# Side-chain changes in a minibinder against a sigma-70 factor

The target is a DNA-directed RNA polymerase sigma-70 factor from Micromonosporaceae.

Target sequence: MPDQTFDEFVHAALPALSRYAYALTGERAAADDLIQDTLVKVAGAWRRVHRDGSPLAYARTTMLNTYLSAWRIRRRRPVSVPMEVDWPSPDAYGPVDVRDQLRRALDALPRAQRAVLVLGFLDDLSDEEIAAMLDRRPATVRSLRHRGLAALRRQLDSDQVEGGPYARR

Starting binder: MISEEIREAAAVVLALLKLLILFFGGDDEETRERQYKRAKRFREDFMEYLKEEEKKKKKKKRR

Co-folded model of the target and the binder:
Amino acid sequence: MPDQTFDEFVHAALPALSRYAYALTGERAAADDLIQDTLVKVAGAWRRVHRDGSPLAYARTTMLNTYLSAWRIRRRRPVSVPMEVDWPSPDAYGPVDVRDQLRRALDALPRAQRAVLVLGFLDDLSDEEIAAMLDRRPATVRSLRHRGLAALRRQLDSDQVEGGPYARR
Amino acid sequence: MISEEIREAAAVVLALLKLLILFFGGDDEETRERQYKRAKRFREDFMEYLKEEEKKKKKKKRR
């Protein structure tokens, strides 16, 4: 793609970046902030990034590093995000609290474990590609994935014990 | 060879991965199919991880 402008890149990349940001943050407002922060950084590096030929890959890595800088994401995580027990089924949320349970479990993960699950599971990134993005070894990525899955299960079991057998819908 | 406990843990993990696909997965059927295949592979890999963890516990509890 010779001479793609930054604006053209943004329009083409936004659907993928939005999916990643939602999976990482779990909330629309936090995802929008993460996208904005990412794009500001990509814009600042645009000439170099465009020349090197892979602006989407750079944007994904930038988003991941921005997300892993926890102070900004943790401060923006809505503590009062509605654990609305009685949400009015605003989306196709027939089962009560299923989305909230998953979101809480993801929020409890260490950032690197969440990132490995999101990138490795929702995209075609190999362990080697994720390792390069995180500046880690592929064996570490597998270990992070295993620990992330174990932590998700443990977080769900903690919620299930509190609510008993019928807490799950 | 695989204990009931490990089998149950892997089933919970697979269910969690399916929920991730439901809420964060791709918009088209081909992408979701690929994600489901990946979820099954992650479940298998997770069962192997739990088997190795069980072996470590047995080594520590040799009395």
């Amino acid at each position: 793609m010779p001479d793609q402008t930054f604006d053209e890149f943004v329009h083409a990349a936004l659907p993928a970046l939005s999916r990643y940001a939602y999976a990482l943050t779990g909330e629309r407002a936090a995802a929008d902030d993460l996208i904005q922060d990412t794009l500001v950084k990509v814009a600042g590096a645009w000439r170099r990034v465009h020349r090197d030929g892979s602006p989407l890959a750079y944007a994904r890595t930038t988003m991941l590093n921005t997300y892993l800088s926890a102070w900004r994401i943790r401060r923006r995580r809505p503590v009062s995000v509605p654990m609305e027990v009685d949400w009015p089924s605003p989306d196709a949320y027939g089962p009560v609290d299923v989305r909230d349970q998953l979101r809480r479990a993801l929020d409890a993960l260490p950032r690197a474990q969440r990132a490995v699950l999101v990138l490795g599971f929702l995209d075609d990134l190999s362990d080697e590609e994720i390792a390069a993005m995180l500046d880690r070894r592929p064996a570490t990525v597998r270990s992070l994935r295993h620990r992330g899955l174990a932590a998700l299960r443990r977080q769900l079991d903690s919620d299930q014990v509190e609510g008993g057998p019928y807490a799950r819908r | 060879m695989i204990s009931e406990e490990i089998r149950e843990a892997a089933a919970v993990v697979l269910a969690l991965l399916k929920l991730l696909i439901l809420f964060f997965g791709g918009d088209d059927e081909e992408t979701r199919e690929r994600q489901y295949k990946r979820a099954k592979r992650f479940r298998e890999d997770f069962m192997e991880y739990l088997k190795e963890e069980e072996k470590k516990k047995k080594k520590k509890k040799r009395r």

All structures here are computed rather than measured, so every effect on binding is a prediction.

## 1. Leu20Met

Leu20, in the binder's first helix, rests against the target's hydrophobic Leu102, Leu106 and Phe121. The methionine mutant is a poorer predicted binder than the starting design, which remains the reference. It has no reliable pose, so one can only suggest that a flexible chain fits these particular surroundings less well.

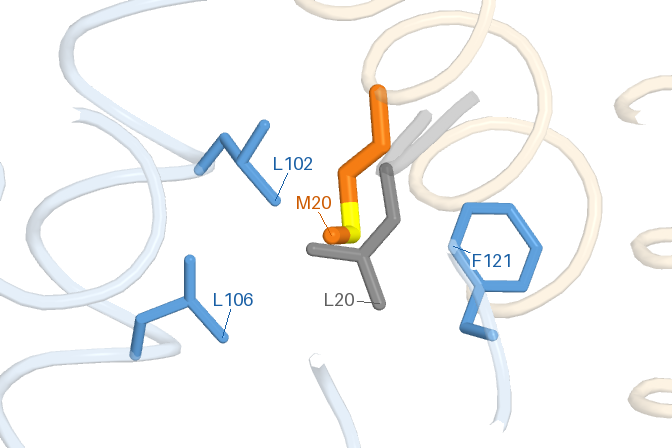
Leu20Met, with the old side chain in gray, the new in orange, and target Leu102, Leu106 and Phe121 in blue. Dashes in these pictures mark polar contacts in a single prediction; the discussion ignores those that don't recur across predictions.

## 2. Leu22Tyr/Arg38Lys

Leu22, in helix 1, has no steady target contact. Arg38, in helix 2, hydrogen-bonds to the target backbone at Gly120, Phe121 and Asp123 and forms a salt bridge with Asp124. The mutant is predicted to bind better and becomes the reference.

In a shifted pose, Lys38 keeps the salt bridge and bonds to the backbone of target Gly120 and Leu125, while Tyr22 grazes target Pro90 and Pro95. Either change could be responsible.

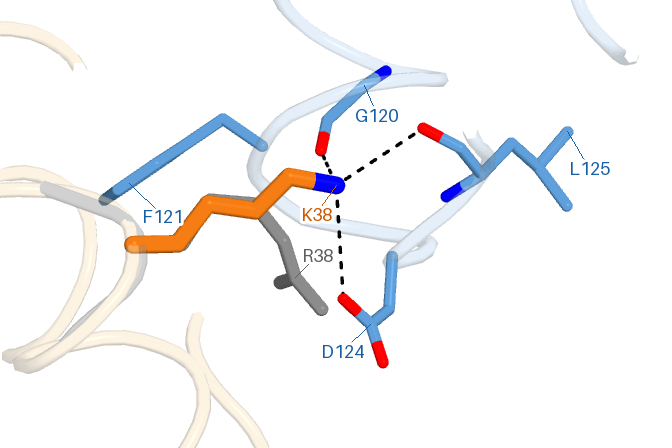
Arg38Lys beside target Gly120, Phe121, Asp124 and Leu125.

## 3. Leu17Ala

Leu17, in helix 1, lies against target Phe121. Alanine is predicted to be very harmful, and the mutant cannot be placed with confidence. A methyl group is probably too short to cover the aromatic ring as leucine does.

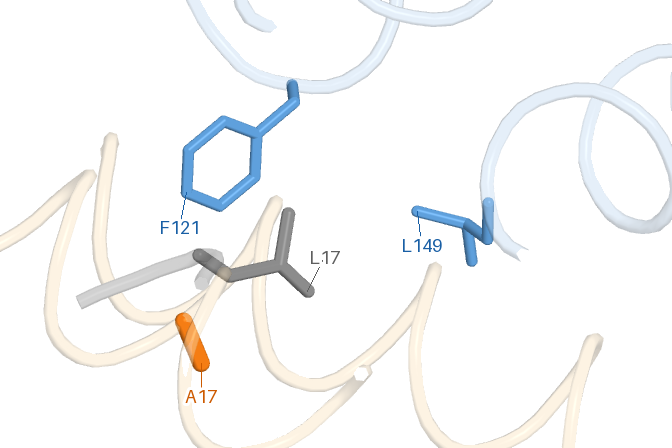
Leu17Ala laid onto the reference pose, with target Phe121 and Leu149.

## 4. Tyr22Val

Binder Tyr22 only brushes target Pro90 and Pro95. With valine here, the design underperforms badly in silico and has no dependable pose. Such light contacts do not explain the loss, although β-branched valine may destabilize helix 1 in a way that leucine and tyrosine do not.

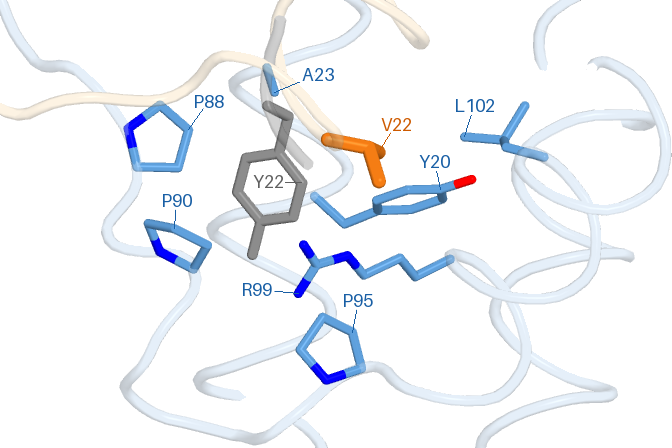
Tyr22Val on the reference pose, near target Tyr20, Pro90 and Pro95.

## 5. Ala11Gly

Ala11, in helix 1, makes no persistent contact with the target. Glycine is predicted to be harmless, but brings no gain and is not kept. It also lacks a steady partner, while the backbone of binder Gly25 gains a hydrogen bond to target Arg19. The methyl group seems dispensable in this design.

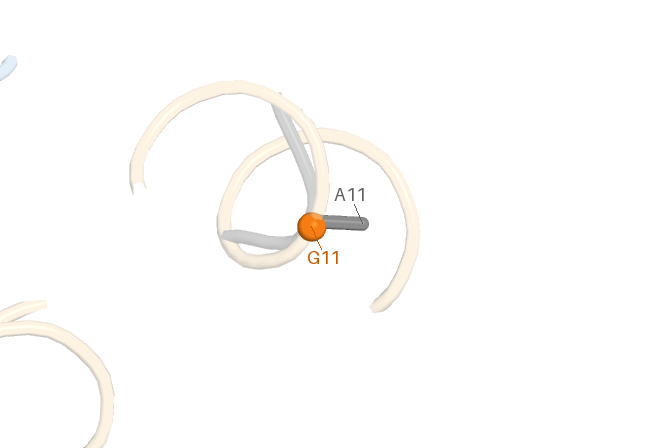
Ala11Gly, with no target residue close enough to be drawn.

## 6. Ala9Tyr

Ala9, in helix 1, sits against target Arg153. The tyrosine mutant is far inferior by the score, and its placement is uncertain. A plausible reason is that the helix approaches the target too closely here to admit a ring.

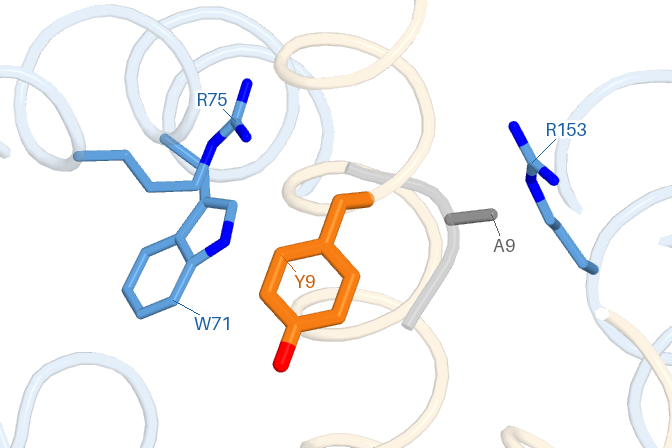
Ala9Tyr on the reference pose, with target Trp71, Arg75 and Arg153.

## 7. Leu20Trp

Binder Leu20 still nestles among target Leu102, Leu106 and Phe121. Tryptophan gives a much poorer predicted binder with no trustworthy pose. Although hydrophobic, the rigid indole is probably too bulky for this space.

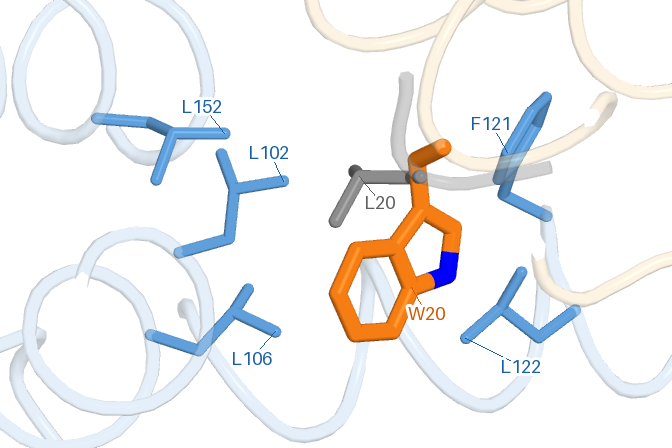
Leu20Trp on the reference pose, among target Leu102, Leu106, Phe121, Leu122 and Leu152.

## 8. Glu8Ile/Glu33Asp

Neither Glu8 in helix 1 nor Glu33 in helix 2 touches the target consistently. The mutant is predicted to bind far worse and yields no convincing complex. The contacts offer no explanation. Both new residues favor helices less than glutamate does, so the fold may suffer, but their effects cannot be separated.

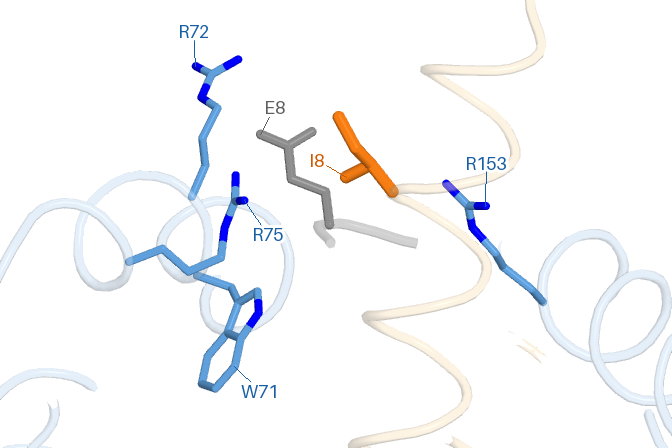
Glu8Ile on the reference pose, with target Trp71, Arg72, Arg75 and Arg153.

## 9. Phe42Trp

Phe42, in helix 2, contacts target Gly120, Phe121 and Arg145. The tryptophan mutant outperforms the reference in silico and replaces it. Trp42 retains these partners and also reaches target Leu117 and Leu149, which suggests that the larger ring covers hydrophobic surface that phenylalanine leaves open.

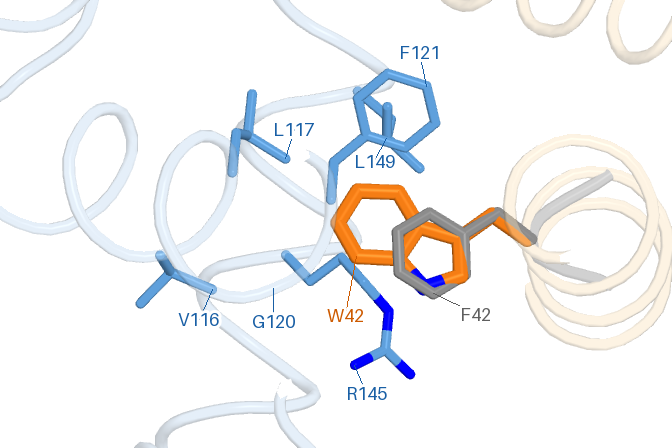
Phe42Trp among target Leu117, Gly120, Phe121, Arg145 and Leu149.

## 10. Leu20Met

In a binder that now carries Tyr22, Lys38 and Trp42, Leu20 touches target Leu102, Leu106 and Phe121. Methionine is predicted to be helpful and is carried forward.

The pose shifts, and Met20 exchanges target Leu106 for Leu122. Binder Phe24 gains target Leu102 and loses Ala23, while binder Gln35 loses its hydrogen bond to the target backbone at Leu122. The same change is unfavorable in mutant 1, so its value depends on context: the intervening changes may allow a seating that suits a flexible chain.

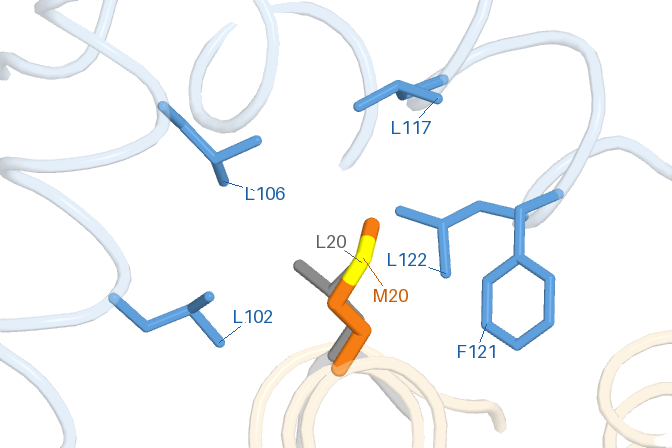
Leu20Met with target Leu102, Leu106, Leu117, Phe121 and Leu122.

## 11. Leu17Ala

Binder Leu17 continues to lean on target Phe121 in the updated reference. Alanine again makes a far poorer predicted binder. Ala17 still touches the ring, but the pose moves, separating binder Leu16 from target Leu156 and binder Ala39 from target Phe121. Leucine's bulk therefore appears to support packing beyond its own site.

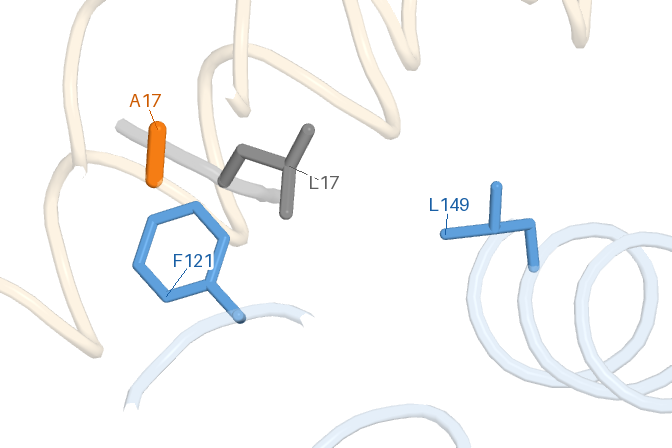
Leu17Ala beside target Phe121 and Leu149.

## 12. Met20Ile/Lys38Asn/Phe46Ile

Binder Met20 contacts target Leu102, Phe121 and Leu122. In helix 2, Lys38 pairs with target Asp124 and bonds to the backbone of Gly120 and Leu125, while Phe46 covers target His146, Leu149 and Ala150.

The mutant is far inferior by the score, with no reliable pose. Asparagine cannot form the salt bridge, and branched isoleucines may fit poorly, but no single change can be blamed.

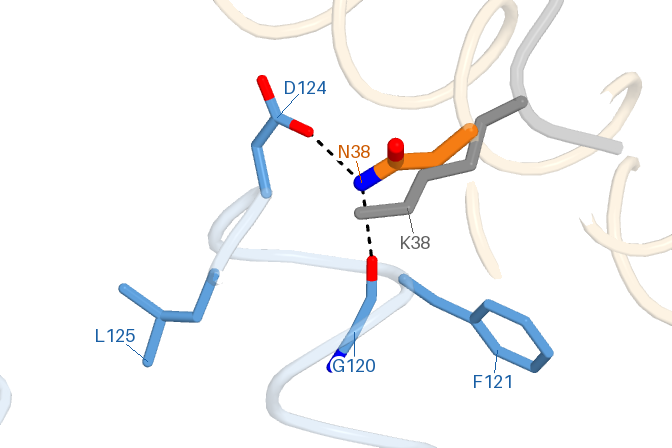
Lys38Asn with target Gly120, Phe121, Asp124 and Leu125.

## 13. Phe24Leu

Phe24, at the end of helix 1, meets target Leu102 and Leu122. The leucine mutant is predicted to bind worse. In an altered pose, binder Leu24 keeps target Leu122 but trades Leu102 for the target's Tyr22. The smaller side chain may span the target's leucines less well than a ring does.

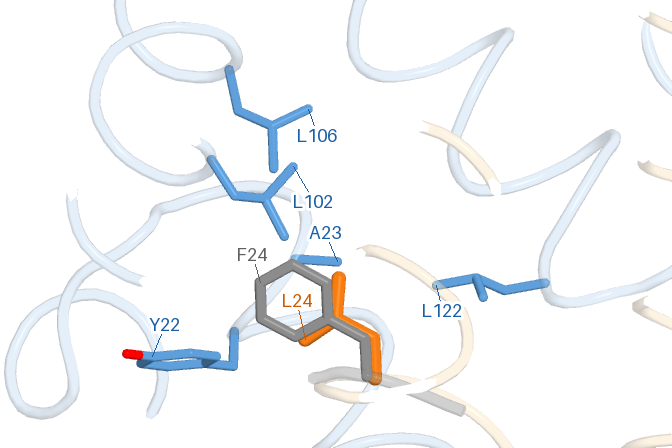
Phe24Leu with target Tyr22, Ala23, Leu102, Leu106 and Leu122.

## 14. Asp45Glu/Tyr49Trp/Lys58Arg

These changes all lie in helix 2. Asp45 forms salt bridges with target Arg142 and Arg145 and a hydrogen bond with His146. Tyr49 rests on the same histidine, and Lys58 has no steady partner. The mutant is a better predicted binder and becomes the reference.

Glu45 retains only the Arg145 bridge, Trp49 extends across target His146 and Arg147, and Arg58 makes no lasting contact. The broader ring is a plausible source of the gain, although no change is tested alone.

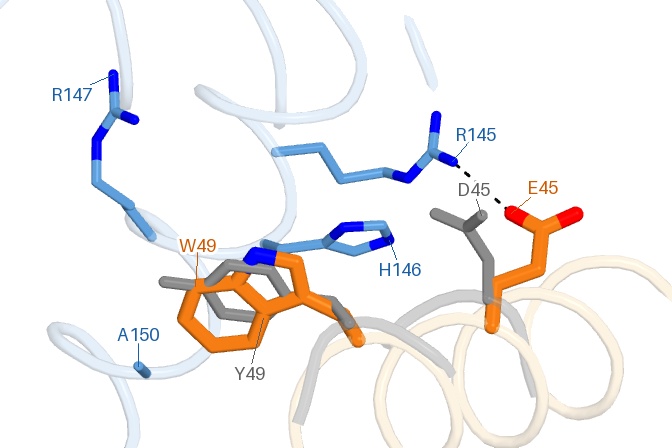
Asp45Glu/Tyr49Trp with target Arg145, His146, Arg147 and Ala150.

## 15. Phe23Met

Phe23, in helix 1, lies against target Tyr20, Val98 and Arg99. The methionine mutant underperforms in silico. As the pose shifts, Met23 touches target Arg99 and Leu102, binder Leu19 gains target Val98 and Leu102, and binder Phe24 loses Leu102. The new contacts apparently fail to make up for the aromatic packing.

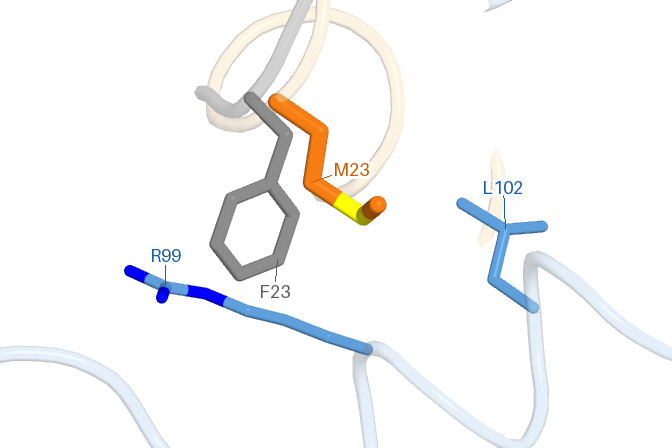
Phe23Met beside target Arg99 and Leu102.

## 16. Lys18Leu/Phe23Leu

In helix 1, Lys18 hydrogen-bonds to the backbone of target Leu24, and Phe23 contacts target Tyr20, Val98 and Arg99. Together, the changes are predicted to be very harmful.

Leu18, whose side chain cannot donate a hydrogen bond, has no steady contact. Leu23 keeps only target Arg99, although binder Leu19 picks up Val98. The lost bond and the lost ring may both contribute.

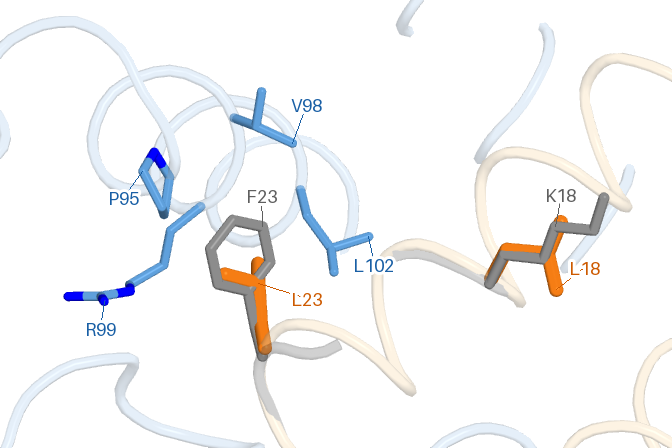
Lys18Leu/Phe23Leu with target Pro95, Val98, Arg99 and Leu102.

## The final design and what the target favors

Mutant 14 is the best design overall, carrying Leu20Met/Leu22Tyr/Arg38Lys/Phe42Trp/Asp45Glu/Tyr49Trp/Lys58Arg. It is predicted to bind far better than the starting design, and its interface is modelled with confidence.

Final binder: MISEEIREAAAVVLALLKLMIYFFGGDDEETRERQYKKAKRWREEFMEWLKEEEKKKRKKKRR

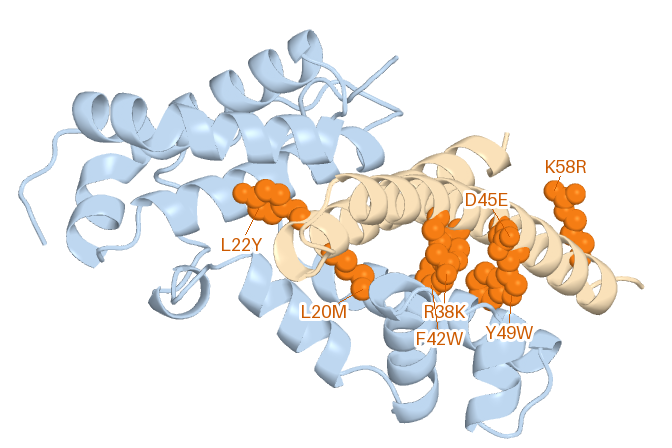
The final complex, with the target in pale blue, the binder in pale orange and the changed side chains as orange spheres.

The predictions favor a hydrophobic face built around target Phe121 and the nearby leucines. On the binder's first helix, this means leucine at 17, phenylalanines at 23 and 24, and a small residue at 9, opposite target Arg153. Methionine is preferred at 20 once Tyr22, Lys38 and Trp42 are present, but not in the starting design. In the final model, binder Tyr22 lies against target Tyr20, and binder Lys18 bonds to the target backbone.

On the second helix, the predictions favor tryptophan at 42. They also support a positive residue at 38 facing target Asp124, an acidic one at 45 facing target Arg145, and aromatic rings at 46 and 49, although these positions are only changed alongside others.

The predictions argue against shrinking binder position 17, placing large rings at 9 or 20, putting valine at 22, or removing the rings at 23 and 24. Even positions with little apparent target contact deserve caution, since changes there can sharply weaken predicted binding.